# A nanobody against Vibrio anguillarum super-infection exclusion protein B

The starting design was a 116-residue nanobody that lay along a helical stretch of its target, super-infection exclusion protein B from Vibrio anguillarum, using all three CDRs and part of its framework. Every structure and binding outcome here was computed rather than measured.

Target: VKENERYQRILERLDNYEKSVLREFFISQKNTEEFCFDDATVMGLIKKGVIKQVSNHAYQTDITGRVGKFRIDDRAIDYLNEGDFDAINHVARPEWVERIEIYKTIQSKALEIGRQIKHL

Starting nanobody: EVKLVESGGGLVQPGGSLRLSCAASGSISIILLMGWYRQTPGKQRDLVADIAIIGGTDYGDSVKGRFTISRDNTKNTVYLQMNSLKPEDTAVYYCYGFDSDLDVYWGQGTQVTVSS

The predicted pose of the binder on its target:
Amino acid sequence: VKENERYQRILERLDNYEKSVLREFFISQKNTEEFCFDDATVMGLIKKGVIKQVSNHAYQTDITGRVGKFRIDDRAIDYLNEGDFDAINHVARPEWVERIEIYKTIQSKALEIGRQIKHL
Amino acid sequence: EVKLVESGGGLVQPGGSLRLSCAASGSISIILLMGWYRQTPGKQRDLVADIAIIGGTDYGDSVKGRFTISRDNTKNTVYLQMNSLKPEDTAVYYCYGFDSDLDVYWGQGTQVTVSS
Repeated sequence: VKENERYQRILERLDNYEKSVLREFFISQKNTEEFCFDDATVMGLIKKGVIKQVSNHAYQTDITGRVGKFRIDDRAIDYLNEGDFDAINHVARPEWVERIEIYKTIQSKALEIGRQIKHL
Repeated sequence: EVKLVESGGGLVQPGGSLRLSCAASGSISIILLMGWYRQTPGKQRDLVADIAIIGGTDYGDSVKGRFTISRDNTKNTVYLQMNSLKPEDTAVYYCYGFDSDLDVYWGQGTQVTVSS
């Protein structure tokens, strides 16, 4: 009871940077995303229990930093579904999102090359 | 550990040419893909060009027809011939490589400045 009220207060008090991280779930329409957890905002959301690591599968690269797979907490799903992210349309996506996207693009090309080599 | 060593940047006038090189040294992993991204201040890195070990190439739209990427697999070296340079080509050019162990490597970056 009081624990649930404290959790809802945490959600009500999220700053724009924290909201921009959660917005990534909204953009992708998924409850699980890859986040750089070297990032202080991401670490803060983990400590608040708003996001939880869902796999011990993590990777680290020069461009991405340390990346893990995270799920939004069930108690925060209604917050996400309410779609109040219009208020932060002016807030840029977290910087590490672009770096992960570049890595994934490069990885996709390399894996296709590997498939082509095996086919020959 | 693979290390990428870049060279060939500099200052050039519009319409001029430059040739960038990037050599991979260290571990003898197969480098499946090599190329360049570039970054202007305040913007994201954009693909310039890359080339697969099997010879396939990809170019960013803004450089097609002006830039040519090639690689010497015996030297683990990639080259970017940049012709008909424009002021909008001014950027830091980052070499990268992606090896068969699924590791990505980045060079230190090479400044290219196209100015009259």

Numbering is sequential along each chain and follows no antibody scheme. At one end of the site, the binder's Q44 and R45 met target E98. Binder Y37, Y96 and W106 gathered around target I106, while binder D50 and D58 formed salt bridges with target K109. At the far end, binder I54 reached target Q116 and I117.

## The CDRs along the helix

The first variant was L32Y+F98V+L102Y. In CDR1, L32 had touched target A110. In CDR3, F98 had covered target I106, Q107 and A110, while L102 only grazed target Y103 and L111. Against the starting design, predicted binding was stronger, and this variant became the incumbent.

Y32 now lay against target I113, G114 and I117, and V98 kept only A110. Y102 rested on target A110 and L111 and made a backbone hydrogen bond to Q107, while binder V104 picked up target I106. Broader coverage of the helix probably helped, though no single change could take the credit.

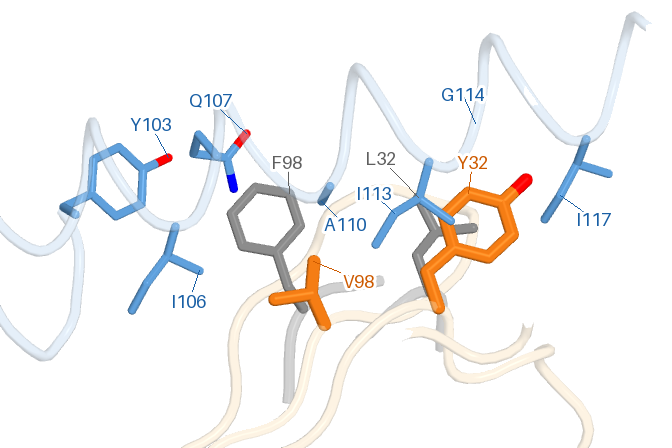
L32Y+F98V near target I106, A110, I113 and I117, with old side chains in gray, new ones in orange and target residues in blue. Dashes in these pictures mark polar contacts in a single prediction; the discussion ignores those that don't recur across predictions.

G56S altered a CDR2 position with no stable target contact. Modelled binding after the change was about the same, so the incumbent stayed. The serine found no partner either, which likely explained the indifference, although binder I54 lost touch with target I117.

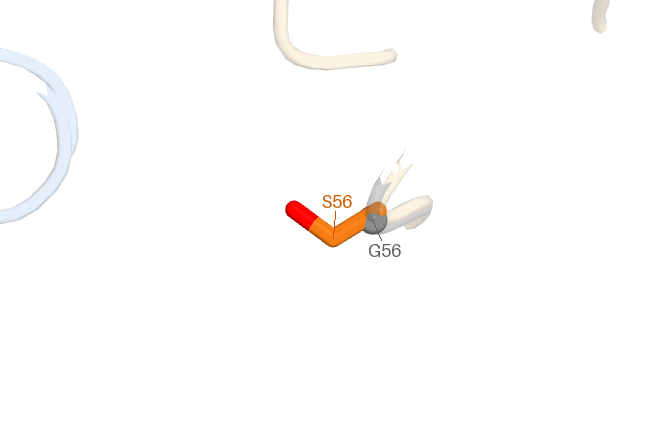
G56S, with no target residue near enough to be drawn.

D58N+Y96W+Y102N replaced, respectively, a salt bridge partner of target K109, a ring on target I106, and the tyrosine at target Q107, A110 and L111. With these in place, the nanobody was expected to bind far worse, and it could not be placed reliably on the target. Lost charge, crowding by tryptophan or lost aromatic surface could each have contributed.

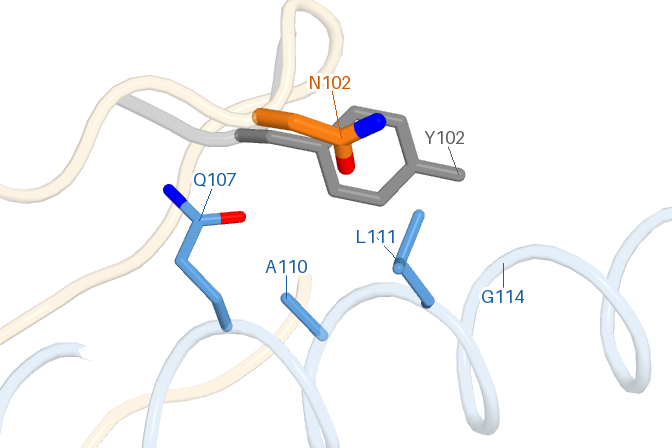
Y102N beside target Q107, A110 and L111.

Y32L+S100E+Y102L removed the tyrosines lying on target I113, G114 and I117 and on Q107, A110 and L111, and added a charge where S100 had no lasting contact. The predicted effect was a large decrease in binding, with no dependable binding geometry. Both leucines had been present at the start, so they may have been less suitable alongside V98, or the glutamate may have been unwelcome.

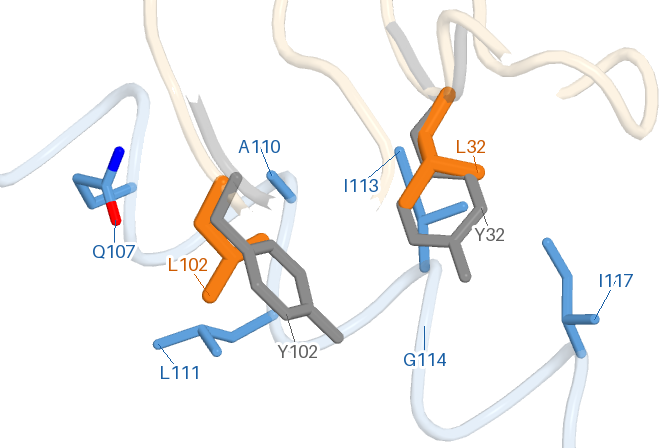
Y32L+Y102L overlaid on the earlier pose, near target A110, L111, I113 and I117.

## Where the target's loop meets the helix

V104F enlarged a CDR3 residue that sat on target Y103 and I106. According to the prediction, it likely enhanced binding, and it joined the incumbent. F104 kept both contacts and reached T61 and I63 in a target loop, suggesting that the ring spanned a gap valine could not. Elsewhere, binder R45 gained a salt bridge with target E98 and packing against E98 and R99, while binder W106 came off target I106.

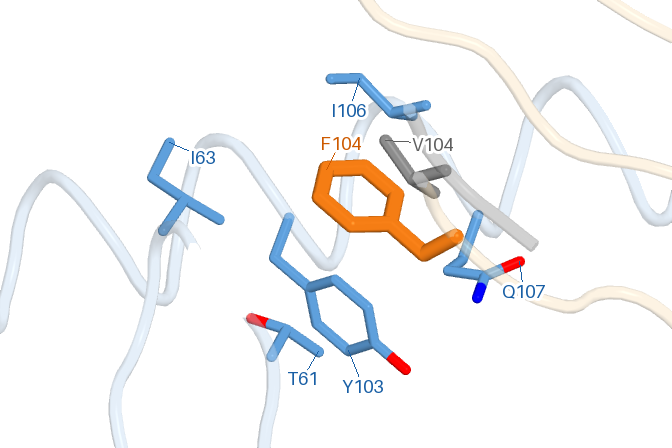
V104F among target T61, I63, Y103 and I106.

## Hydrophobic patches around target I117 and Y103

Y32R put a charged side chain where the tyrosine had covered target I113, G114 and I117. Compared with the incumbent, computed binding was far weaker, and no convincing docked arrangement emerged. That nonpolar patch probably offered nothing to compensate for stripping water from an arginine.

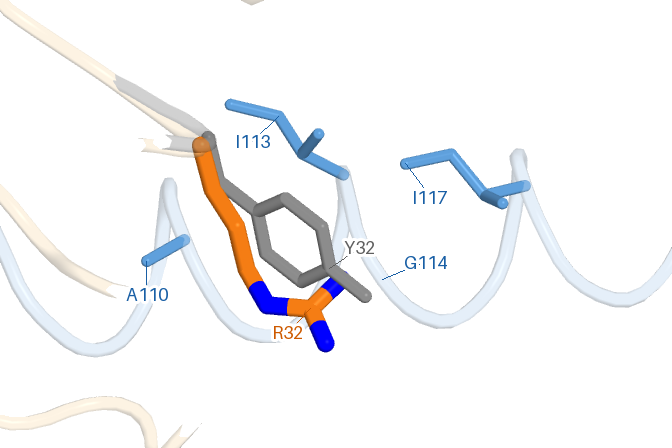
Y32R overlaid on the earlier pose, beside target I113, G114 and I117.

F104I exchanged the ring touching target T61, I63, Y103 and I106 for a branched aliphatic group. Predicted binding afterward was weaker. Isoleucine held target Y103 and I106 but lost the loop, and binder R45 lost its salt bridge to target E98 and its contact with R99. Hydrophobicity without reach was apparently not enough.

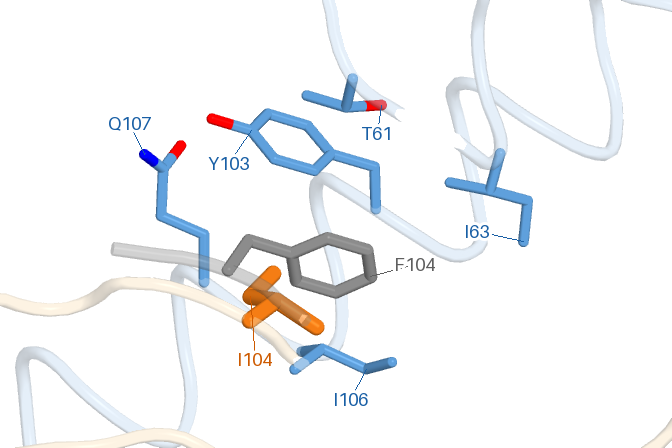
F104I with target T61, I63, Y103 and I106.

I54M changed the CDR2 residue resting on target Q116 and I117. With methionine there, the nanobody was expected to bind about equally well, and the incumbent was kept. M54 gave up both contacts and merely brushed target L120, so this edge of the interface probably contributed little.

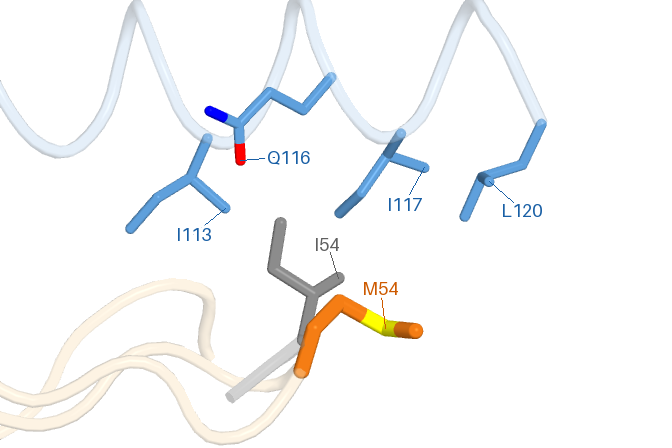
I54M near target Q116, I117 and L120.

## Around target K109

D58P removed one of the carboxylates paired with target K109. The computed result was a large drop in binding, and the complex had no well-defined arrangement. Losing the salt bridge was a plausible cause, but proline also restricts the backbone and might have distorted CDR2.

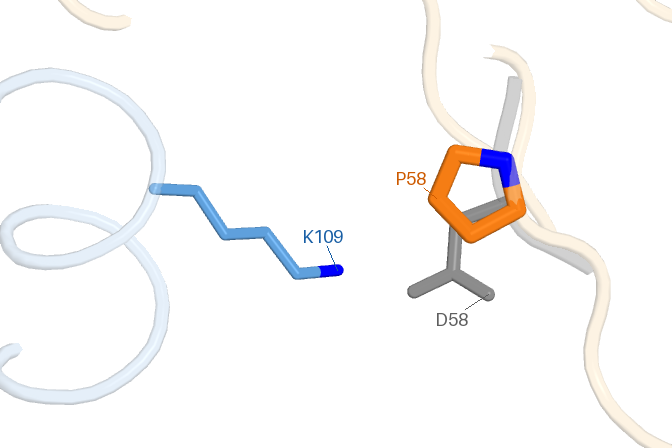
D58P overlaid on the earlier pose, with target K109.

L33F enlarged a CDR1 residue tucked against target K109 and I113. Going by the model, it likely diminished binding greatly. F33 touched the same residues, so the local contacts did not explain the loss. Farther away, binder R45 lost all its interactions with target E98, while binder F104 gained target Q107 and binder W106 regained target I106. The extra bulk may have tilted the whole nanobody.

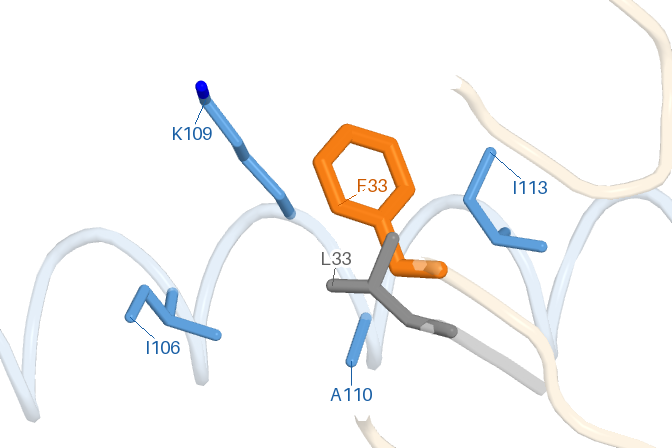
L33F beside target I106, K109, A110 and I113.

D50L swapped the other salt bridge partner of target K109 for a nonpolar residue of similar shape. Relative to the incumbent, predicted binding was far weaker, with no trustworthy placement on the target. The lysine probably needed a countercharge here, which leucine could not supply.

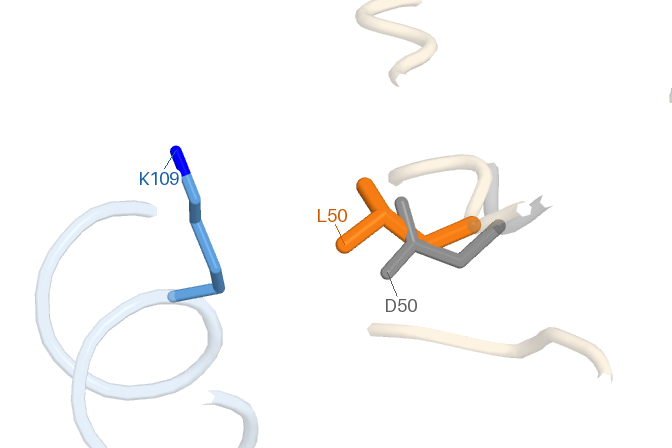
D50L next to target K109.

## CDR3 and its neighbors on the helix

Y102L, by itself, replaced the tyrosine that lay on target A110 and L111 and hydrogen bonded to Q107. Modelled binding after this reversion was weaker. Leucine kept the packing partners but not the backbone hydrogen bond. Binder F104 traded target T61 for Q107, binder W106 regained target I106, and binder R45 lost its salt bridge to target E98 and its contact with R99. The larger ring may have helped seat CDR3 and the framework beyond it.

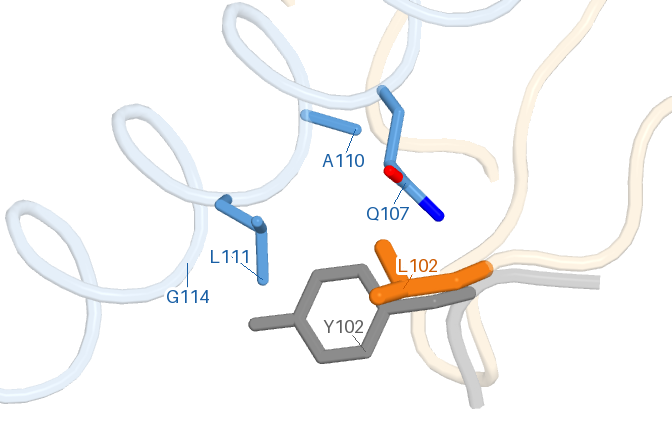
Y102L with target Q107, A110 and L111.

Y96A+Y102P+F104Y altered three CDR3 aromatics: Y96 on target I106, Y102 on target Q107, A110 and L111, and F104 between the target's loop and helix. With all three changes, the nanobody was predicted to bind far worse, and its position became uncertain. A cavity left by alanine, backbone strain from proline and a buried hydroxyl were all possible causes.

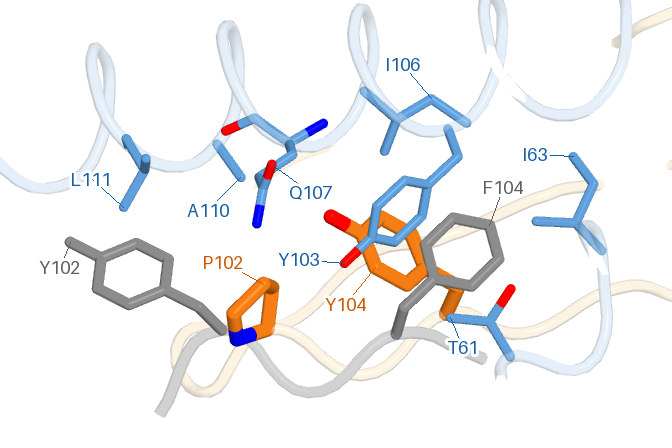
F104Y+Y102P near target T61, I63, Y103, Q107 and L111.

A52S+Y96I+F104Y changed the alanine on target I113, the tyrosine on target I106 and the ring on target T61, I63, Y103 and I106. The prediction was a large decrease in binding. S52 still touched target I113, but I96 had no consistent contact and Y104 lost target T61. Binder R45 also lost its salt bridge to target E98 and its contact with R99. Thinner packing and new hydroxyls on nonpolar surface may both have hurt.

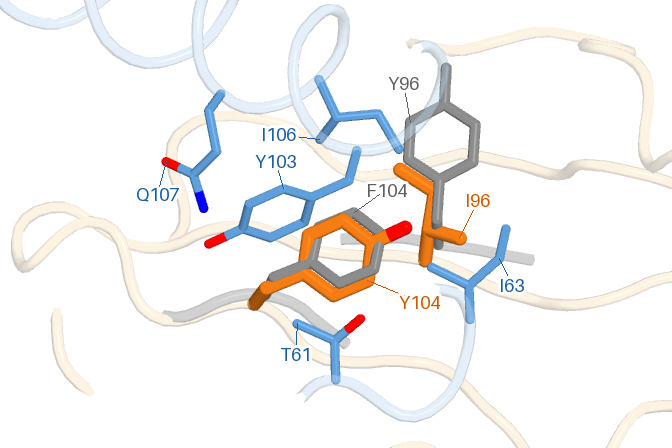
F104Y+Y96I around target T61, I63, Y103 and I106.

F104L put leucine in place of the ring linking target T61 and I63 with Y103 and I106. By the model's account, it likely reduced binding. Like valine and isoleucine, leucine reached only the two helix residues. Binder R45 lost its packing on target E98 and R99 along with the salt bridge. This again pointed to the value of reaching the loop.

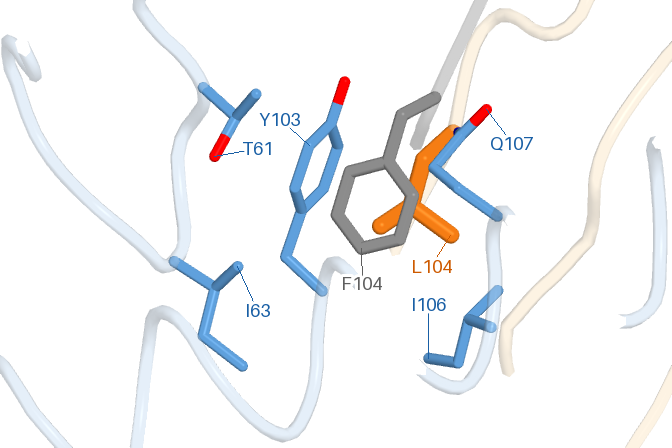
F104L among target T61, I63, Y103 and I106.

Y32L+I54T+V98I changed the tyrosine on target I113, G114 and I117, the isoleucine on target Q116 and I117, and the valine on target A110. Against the incumbent, predicted binding was roughly equivalent, and the changes were not kept. L32 touched target A110 and I113, T54 only skimmed its old partners, and I98 added target I106. Binder Y102 lost its hydrogen bond to target Q107 and binder F104 lost target T61, so neither contact seemed indispensable. Extra packing from I98 may have offset the losses.

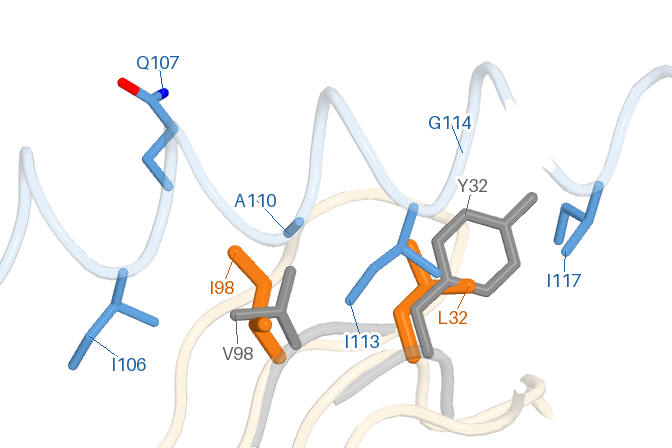
Y32L+V98I near target I106, A110, I113 and I117.

## The whole interface

The best design carried L32Y+F98V+L102Y+V104F. It was predicted to bind far better than the start, with moderate confidence in the modelled interface.

Final nanobody: EVKLVESGGGLVQPGGSLRLSCAASGSISIIYLMGWYRQTPGKQRDLVADIAIIGGTDYGDSVKGRFTISRDNTKNTVYLQMNSLKPEDTAVYYCYGVDSDYDFYWGQGTQVTVSS

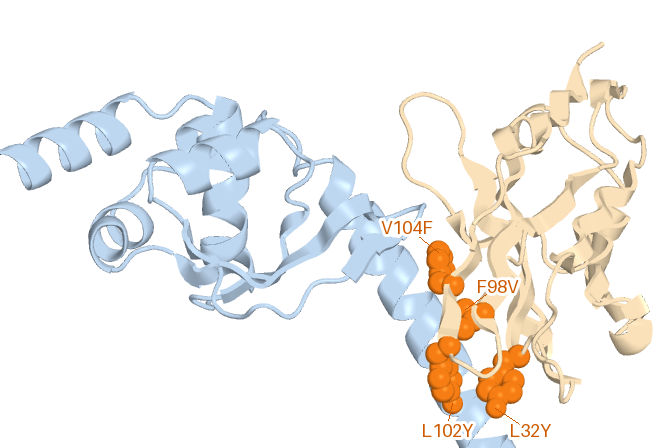
The final complex, with the target in pale blue, the binder in pale orange and side chains that differ from the start as orange spheres.

The predictions favored a binder that covered the helix's nonpolar face and paired with its charges. At binder position 104, phenylalanine reached the target loop at I63 and outperformed valine, isoleucine and leucine. At binder position 102, tyrosine was preferred to leucine over target A110 and L111. The favored design also kept D50 and D58 against target K109, R45 against target E98, and Y96 on target I106, although R45 was never changed and Y96 was changed only in combination.

Binder position 32 appeared to need a hydrophobic side chain, with leucine tolerated in one combination, while positions 54 and 56 were more forgiving. The predictions argued against arginine at binder position 32, the bulk of phenylalanine at 33, leucine at 50, proline at 58, and side chains at 104 too short to reach the loop.